Reading a binder interface through its mutations: a DUF6894 domain protein from Microvirga

How can one small protein satisfy a surface that is greasy in one place and charged in the next? That is the problem posed by this site on a DUF6894 domain-containing protein from the bacterium Microvirga. The target offers nonpolar side chains from its strands and loops (F11, V13, I20, W59) and from a helix (A40, A44, M45). Around them sit positive charges (R18, K41, R43, R56) and negative ones (E21, D22, E24, E48). A binder must bring nonpolar surface to the first group and suitable partners to the second, without putting either in the wrong place.

The target, which may be one domain of a longer protein, reads: MHEAEPALYYFNVRTESRVIEDPEGDMHPSLQAAREAALAKARAMIAEGEQTGEDRRSWRVEIMDRANQPVLTVAFSEVFDPGAPG

The binder is a 69-residue helical minibinder, and it starts as: SLSEREIRELVREIKQHRSLRAGFREVVKEFGLSVEEQEEVFRRMRQIVPPEDLIFVEMYVGEQREKAQ

Predicted complex (target, then binder):
């Protein structure tokens, strides 16, 4: 029996000039689920940047745990072109 | 679709909360906004709210869109 308890993750956004901290966070059942959520968020932000003409390719989502330790980083470039060069 | 006046009133109510994400989520639930209506409100907020303050609303709307698809 596995006790996979959800954990609170924060999705900070690192831009060219600053870090925008997530004040609420969100509960996810695993780090993989949090990674998928970060990819979805990055896709939305990339799409928004394309509409406004802002180049967000250098941005990243820094996933933090409740102890404020970084546990994973998702680069916006991954979402912008997820299949290459992978 | 929402009228310009309706969007303005929704944005005003959103801004009464402690954070724009919290207000946005509350308004979505209170008024039963569809994903399309959420996008309409978000687009209007983009015109009048600093981009930094919208990042977490962008995240929320993006998640809603993916759940609907």
């Amino acid at each position: 029996m596995h006790e996979a308890e959800p954990a609170l993750y924060y999705f900070n956004v690192r831009t060219e000039s600053r870090v925008i901290e997530d004040p609420e966070g969100d509960m996810h059942p695993s780090l993989q689920a949090a990674r998928e959520a970060a990819l979805a968020k990055a896709r939305a932000m990339i799409a928004e940047g394309e509409q406004t003409g802002e180049d967000r390719r250098s941005w990243r989502v820094e996933i933090m745990d409740r102890a404020n330790q970084p546990v994973l980083t998702v680069a916006f470039s991954e979402v912008f072109d997820p299949g290459a060069p992978g | 679709s929402l009228s310009e006046r309706e969007i303005r009133e929704l944005v005003r109510e959103i801004k009464q909360h402690r954070s724009l994400r919290a207000g946005f989520r509350e308004v979505v639930k209170e008024f039963g906004l569809s994903v399309e209506e959420q996008e309409e409100v978000f687009r209007r907020m983009r015109q009048i709210v600093p981009p930094e303050d919208l990042i977490f609303v962008e995240m929320y709307v993006g998640e809603q869109r993916e759940k609907a698809q």

Its fourth helix supplies most of the contacts, with help from helices 2 and 3. Each step below mutates the parent sequence, meaning the best design so far. Nothing here has been tried at the bench: the structures and the outcomes alike are computed predictions.

Give a verdict on A22L + R46Q: tighter, looser, or same binding? Same, as far as the prediction can tell. On the binder's helix 2, A22 only grazes the target's E24, and L22 does no more. On helix 3, R46 forms a salt bridge with the target's E48 and also touches T52; Q46 keeps only a hydrogen bond to E48. Perhaps that hydrogen bond makes up for the lost charge pairing. The parent sequence stays as it was.

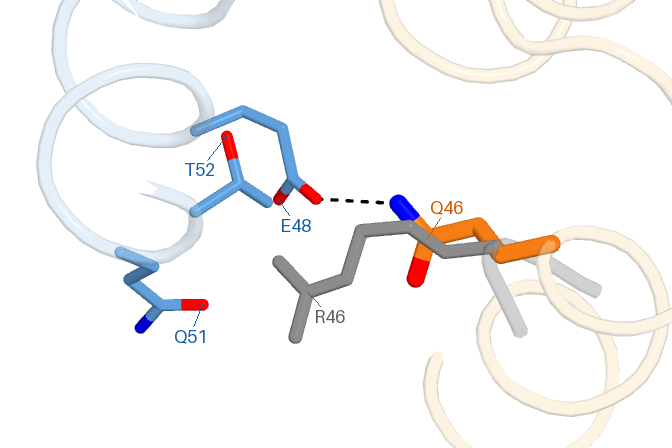
Close-up of R46Q, with the old side chain in gray, the new one in orange and the target's E48, Q51 and T52 in blue. Each close-up shows one of several predicted models, with close polar atoms joined by dashes; the discussion ignores those that don't recur across predictions.

Is this binder improved by R46H + F56A? It appears not; predicted binding worsens. The binder's F56, on helix 4, lies against the target's I20, E21, D22 and P23, while R46 pairs with E48. The model settles on no reliable placement for the variant, so its new contacts can't be read. A likely factor is size, since alanine is far too small to cover what phenylalanine covers. The two mutations came together, though, so their shares can't be separated. Neither is kept.

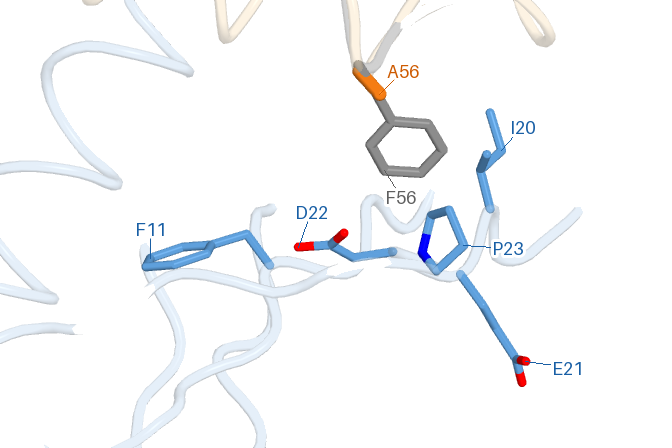
Close-up of F56A, laid onto the earlier design's pose, with the target's F11, I20, E21, D22 and P23.

How would you describe the impact of I55L + F56R on binding? Negative, most likely. In the parent sequence, the binder's I55 touches the target's V13 and W59, next door to F56 and its contacts with I20, E21, D22 and P23. Again the variant's pose is too uncertain to show what replaces them. Arginine could in principle meet the acidic E21 and D22, but it gives up the nonpolar ring beside I20 and P23, which may cost more. I55L might also contribute. The parent sequence is unchanged.

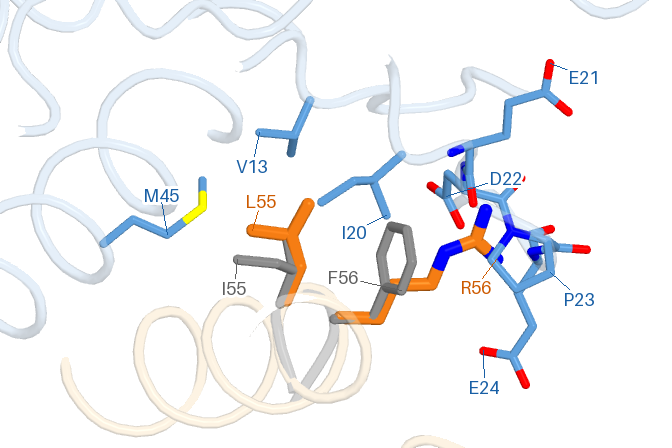
Close-up of I55L and F56R, laid onto the earlier design's pose, with the target's V13, I20, E21, D22, P23, E24 and M45.

If A22P + R25V went into the binder, would the complex with the target be more or less stable? Less stable, by prediction. Both positions are on the binder's helix 2, where A22 hardly meets the target's E24 and R25 forms a salt bridge with it. Valine has no charge to offer E24, and proline fits poorly inside a helix, so either mutation could be to blame. The variant has no trustworthy pose to decide between them. Both are dropped.

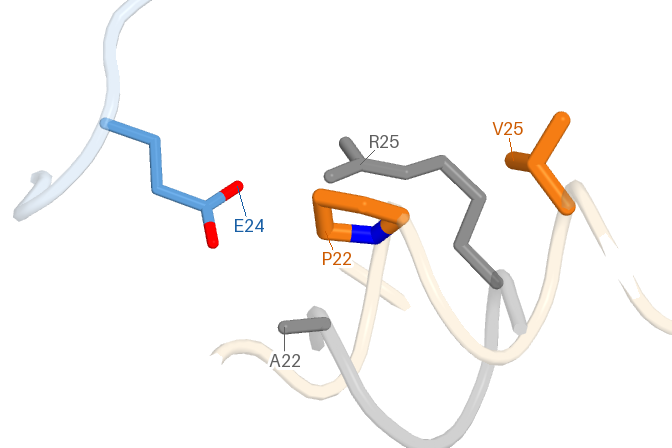
Close-up of A22P and R25V, with the target's E24.

Is binding to the target enhanced by the Q16A + E58L variant? Yes, enhanced, and by a large predicted margin. Residue 16, on the binder's helix 1, has no steady contact with the target before or after. On helix 4, E58 touches the target's M45 and E48 and forms a salt bridge with R56, but its negative charge also sits close to that of E48. L58 gives up the salt bridge and rests against A44, M45 and E48. A nonpolar side chain probably suits A44 and M45 better, and it removes the clash of like charges. Elsewhere, the binder's S19 gains a hydrogen bond to the target's E24, while R25 loses its salt bridge there. Since the mutations were made together, a share for Q16A can't be excluded. The parent sequence now carries both.

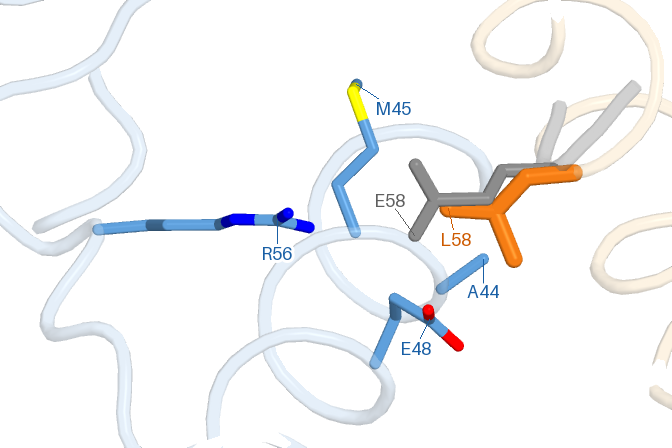
Close-up of E58L, with the target's A44, M45, E48 and R56.

Give a verdict on F56M: tighter, looser, or same binding? Looser, with a large predicted loss. This time position 56 changes alone. The binder's F56 reaches the target's I20, E21, D22 and P23; M56 keeps only D22. The neighboring I55 picks up contacts with I20 and W59, yet that doesn't rescue the prediction. Methionine is nonpolar and fairly long, so greasiness alone seems not to be enough here; the broad aromatic ring appears to matter. F56 stays.

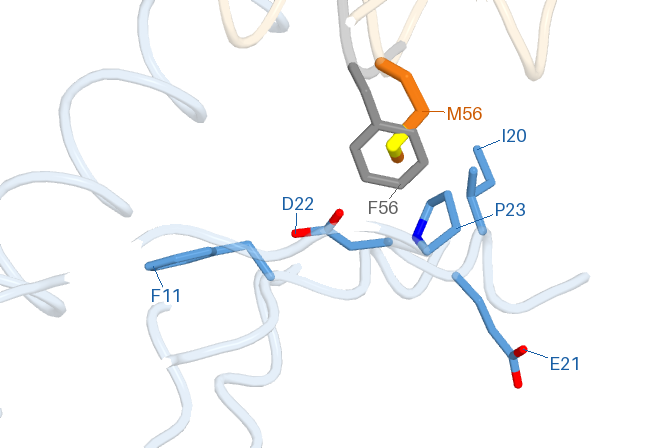
Close-up of F56M, with the target's F11, I20, E21, D22 and P23.

Is this binder improved by F42Y? It appears so, and the predicted gain is large. The binder's F42, on helix 3, makes only slight contact with the target's E48. Y42 lies more firmly against E48 and adds a hydrogen bond to it. The likely reason is that tyrosine keeps the aromatic ring while its hydroxyl gives the charged E48 a polar partner. The binder's E63 also no longer sits near the like-charged D26 of the target. F42Y joins the parent sequence.

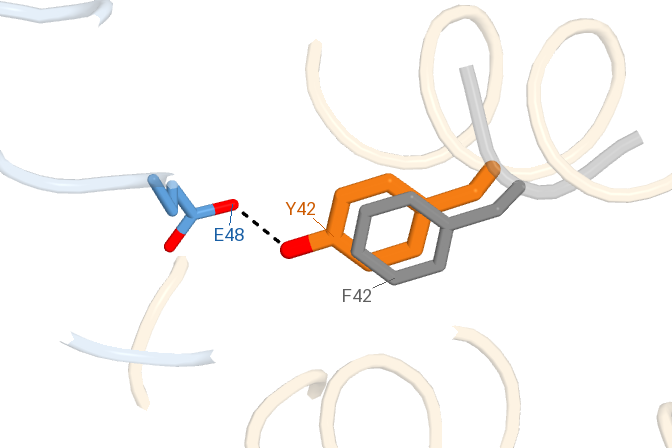
Close-up of F42Y, with the target's E48.

How would you describe the impact of F56V + E63S on binding? Strongly negative, most likely. Both residues are on the binder's helix 4. F56 covers the target's I20, E21, D22 and P23, and E63 forms a salt bridge with K41. Valine is smaller and has no ring, and serine has no charge to pair with K41. Either loss could matter, and the model offers no dependable pose to weigh them. The parent sequence holds.

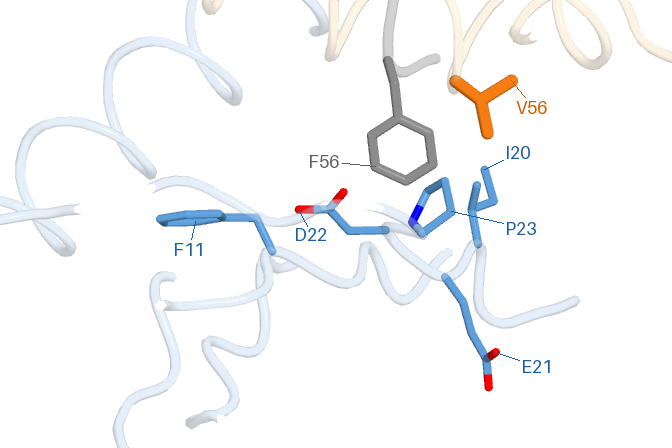
Close-up of F56V, with the target's F11, I20, E21, D22 and P23.

If F56H + L58F went into the binder, would the complex with the target be more or less stable? Much less stable, according to the prediction. Histidine keeps a ring at position 56, but a smaller and more polar one than phenylalanine's. At position 58, phenylalanine is bulkier than the leucine that rests against the target's A44, M45 and E48. One or both changes may fit badly; with the new pose unclear, the contacts don't say which. Neither is carried forward.

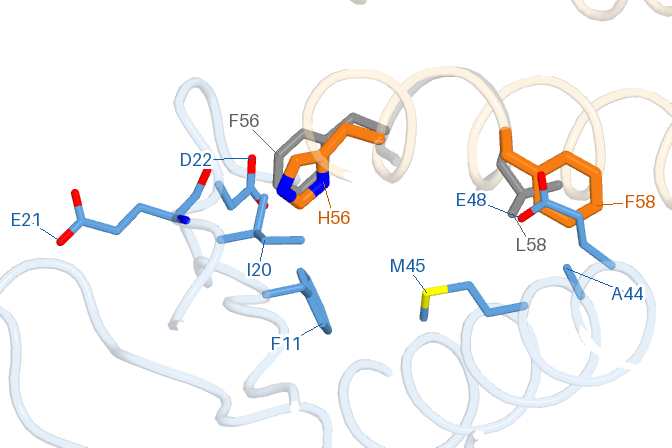
Close-up of F56H and L58F, with the target's F11, I20, E21, D22, A44, M45 and E48.

Is binding to the target enhanced by the M59I variant? No, diminished, and the predicted drop is large. The binder's M59, on helix 4, touches the target's K41 and M45, and I59 touches the same two. The losses appear around it: R46 no longer lies against E48, L58 leaves A44, and E63 loses its packing against K41, though I55 gains W59. Perhaps the stiffer, branched isoleucine unsettles its neighbors, but the contacts at position 59 alone don't explain so large an effect. M59 stays.

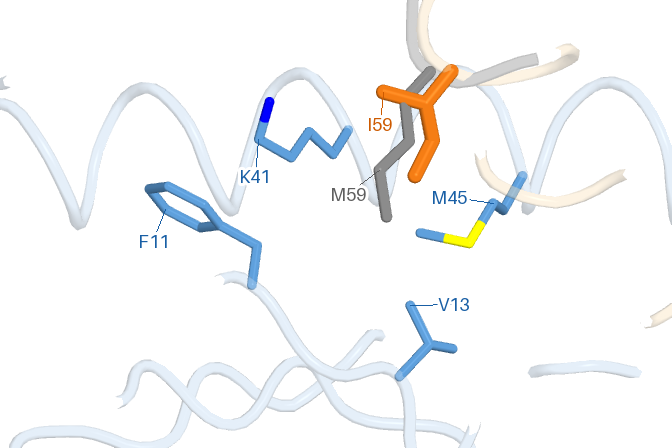
Close-up of M59I, with the target's F11, V13, K41 and M45.

Give a verdict on L58Q + E66D: tighter, looser, or same binding? Looser, by a wide predicted margin. The binder's L58 sits against the target's A44, M45 and E48, while E66, near the end of helix 4, touches A40 and forms a salt bridge with R43. Glutamine puts a polar group where leucine met nonpolar side chains, which is a plausible cause. Aspartate keeps the negative charge but is shorter, so it may reach R43 less well. The pose is too uncertain to divide the blame, and the parent sequence remains.

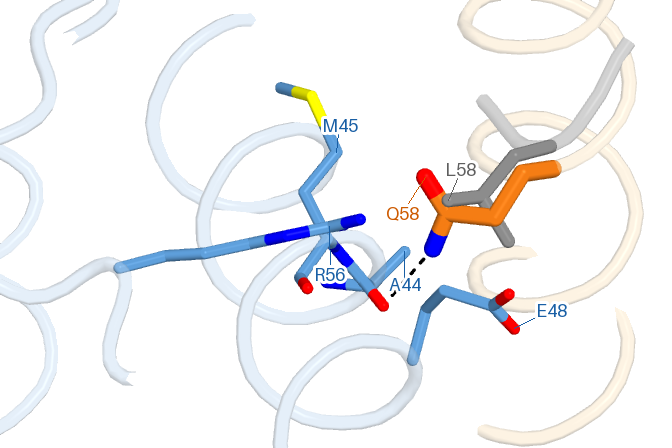
Close-up of L58Q, with the target's A44, M45, E48 and R56.

Is this binder improved by S19E + I55V? It appears not; predicted binding worsens greatly. The binder's S19, in a loop, has a hydrogen bond to the target's E24, and I55 now rests against I20 and M45. Glutamate would bring a second negative charge toward E24, and repulsion is the simplest explanation. Valine is only slightly smaller than isoleucine, but its part can't be ruled out, and no firm pose emerges. Both mutations are set aside.

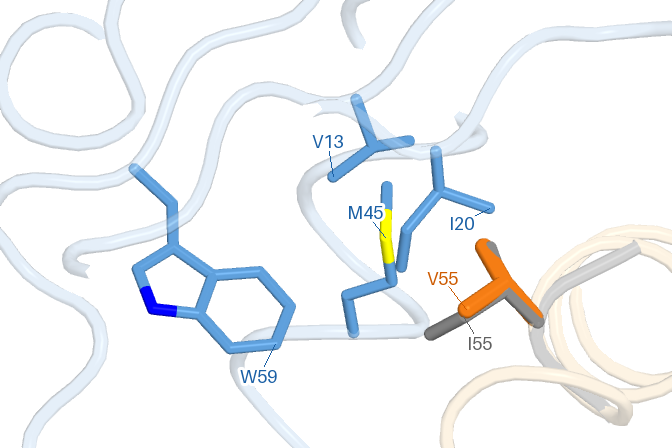
Close-up of I55V, laid onto the earlier design's pose, with the target's V13, I20, M45 and W59.

How would you describe the impact of R21Q + L58Y on binding? Negative, most likely, and heavily so. On the binder's helix 2, R21 forms salt bridges with the target's D22 and E24; glutamine has no charge to do this. Tyrosine at 58 is larger than leucine and carries a polar hydroxyl toward the A44 and M45 region. Both changes look unfavorable on those grounds, but the variant's contacts can't be read with confidence. The parent sequence is kept.

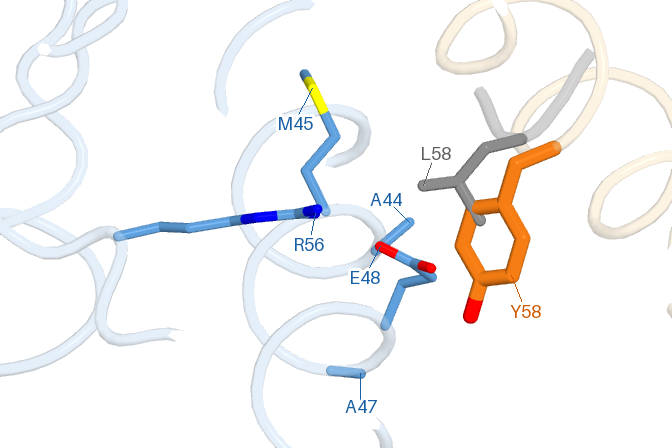
Close-up of L58Y, with the target's A44, M45, A47, E48 and R56.

If E13R + E52F went into the binder, would the complex with the target be more or less stable? More stable, by prediction. Position 13, on the binder's helix 1, has no steady contact with the target either way. At the start of helix 4, E52 lies against the target's R18 and I20; F52 keeps both and adds W59. A nonpolar aromatic side chain likely suits I20 and W59 better than a charged one. E13R may still contribute in some way the contacts don't show. Both mutations enter the parent sequence.

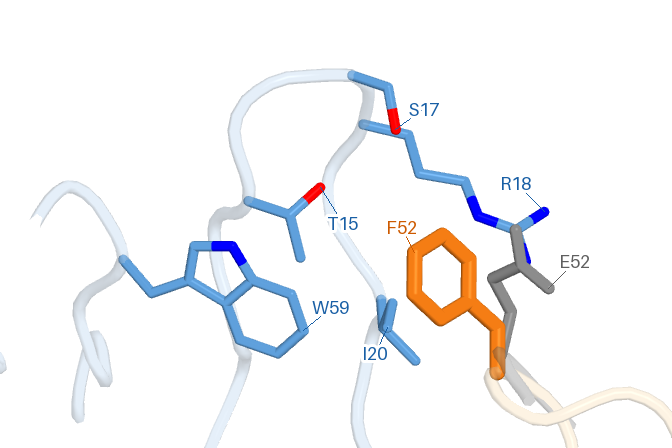
Close-up of E52F, with the target's T15, S17, R18, I20 and W59.

Is binding to the target enhanced by the I55S + M59E variant? No, diminished, with a large predicted loss. Both positions are on the binder's helix 4: I55 touches the target's I20 and M45, and M59 touches K41 and M45. Serine is small and polar, and glutamate is charged. Although glutamate could attract K41, the pair together strips nonpolar surface from around M45, which probably outweighs that. No clear pose is available to confirm it. Neither mutation is kept.

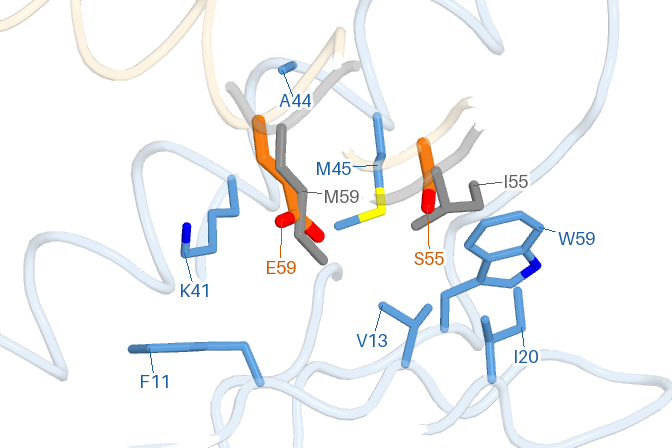
Close-up of I55S and M59E, laid onto the earlier design's pose, with the target's F11, V13, I20, K41, A44, M45 and W59.

Give a verdict on R46N + F52Q: tighter, looser, or same binding? Looser, and the predicted loss is large. Q52 only brushes the target's R18 and I20 and no longer reaches W59. N46 just grazes E48, without the salt bridge R46 makes, and the binder's I55 loses I20. Glutamine is a poor nonpolar partner for I20 and W59, and asparagine is short and uncharged, so both mutations may contribute. The parent sequence keeps R46 and F52.

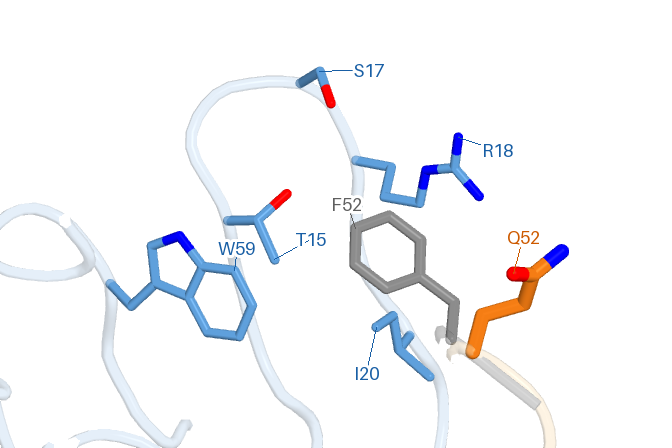
Close-up of F52Q, with the target's T15, S17, R18, I20 and W59.

Is this binder improved by E66A? It appears not; predicted binding worsens. Here the mutation stands alone. The binder's E66 touches the target's A40 and forms a salt bridge with R43. A66 makes only faint contact with A40, and the salt bridge is gone. Losing the negative charge opposite R43 is the likely reason. E66 stays.

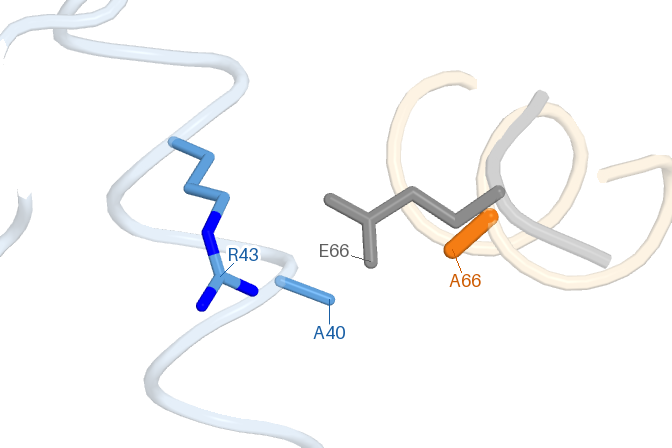
Close-up of E66A, with the target's A40 and R43.

The best design overall is therefore the parent sequence carrying E13R, Q16A, F42Y, E52F and E58L. It is predicted to bind far better than the starting design, and its modelled interface is a confident one: SLSEREIRELVRRIKAHRSLRAGFREVVKEFGLSVEEQEEVYRRMRQIVPPFDLIFVLMYVGEQREKAQ

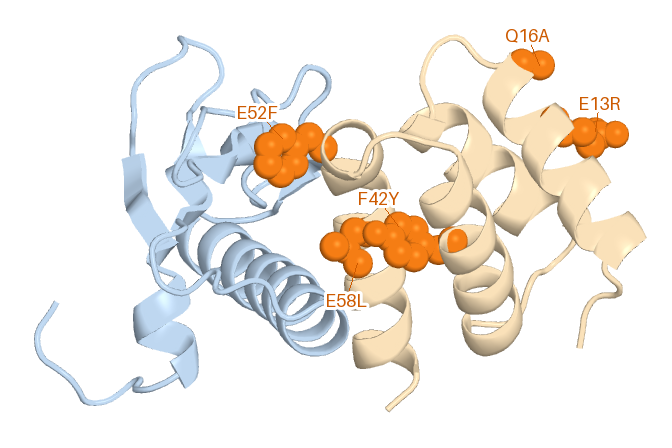
The whole final complex, with the target in pale blue, the binder in pale orange and the side chains that differ from the start as orange spheres.

What, then, does this target want from a binder? The predictions favor a nonpolar stripe along helix 4, with charged and polar partners around it. Position 56 asks most clearly for phenylalanine, against I20, E21, D22 and P23. Methionine fails there on its own, and alanine, arginine, valine and histidine all fail in company with other mutations. Position 58 favors leucine beside A44 and M45; glutamate, glutamine, phenylalanine and tyrosine all fare worse, though always in paired changes. Position 52 favors phenylalanine over glutamate or glutamine, near I20 and W59, with the same caution about pairs. M59 is best left alone, since even isoleucine is predicted to be costly. I55 also looks worth keeping, although its replacements were never tested singly.

Around that stripe, the predictions favor matching the target's charges. E66 opposite R43 has the clearest support, because removing it alone does harm. E63 opposite K41 and R21 opposite D22 and E24 follow the same logic, with less certainty. Tyrosine at 42 suits E48. R46 pairs with E48 too, but glutamine there, alongside A22L, made no predicted difference, so that position may be more tolerant.

What should be avoided? Polar or charged side chains facing I20, M45 and W59, small replacements for F56, and added negative charge near E24 or E48. Positions 13 and 16 don't touch the target, so whether their mutations help remains an open question.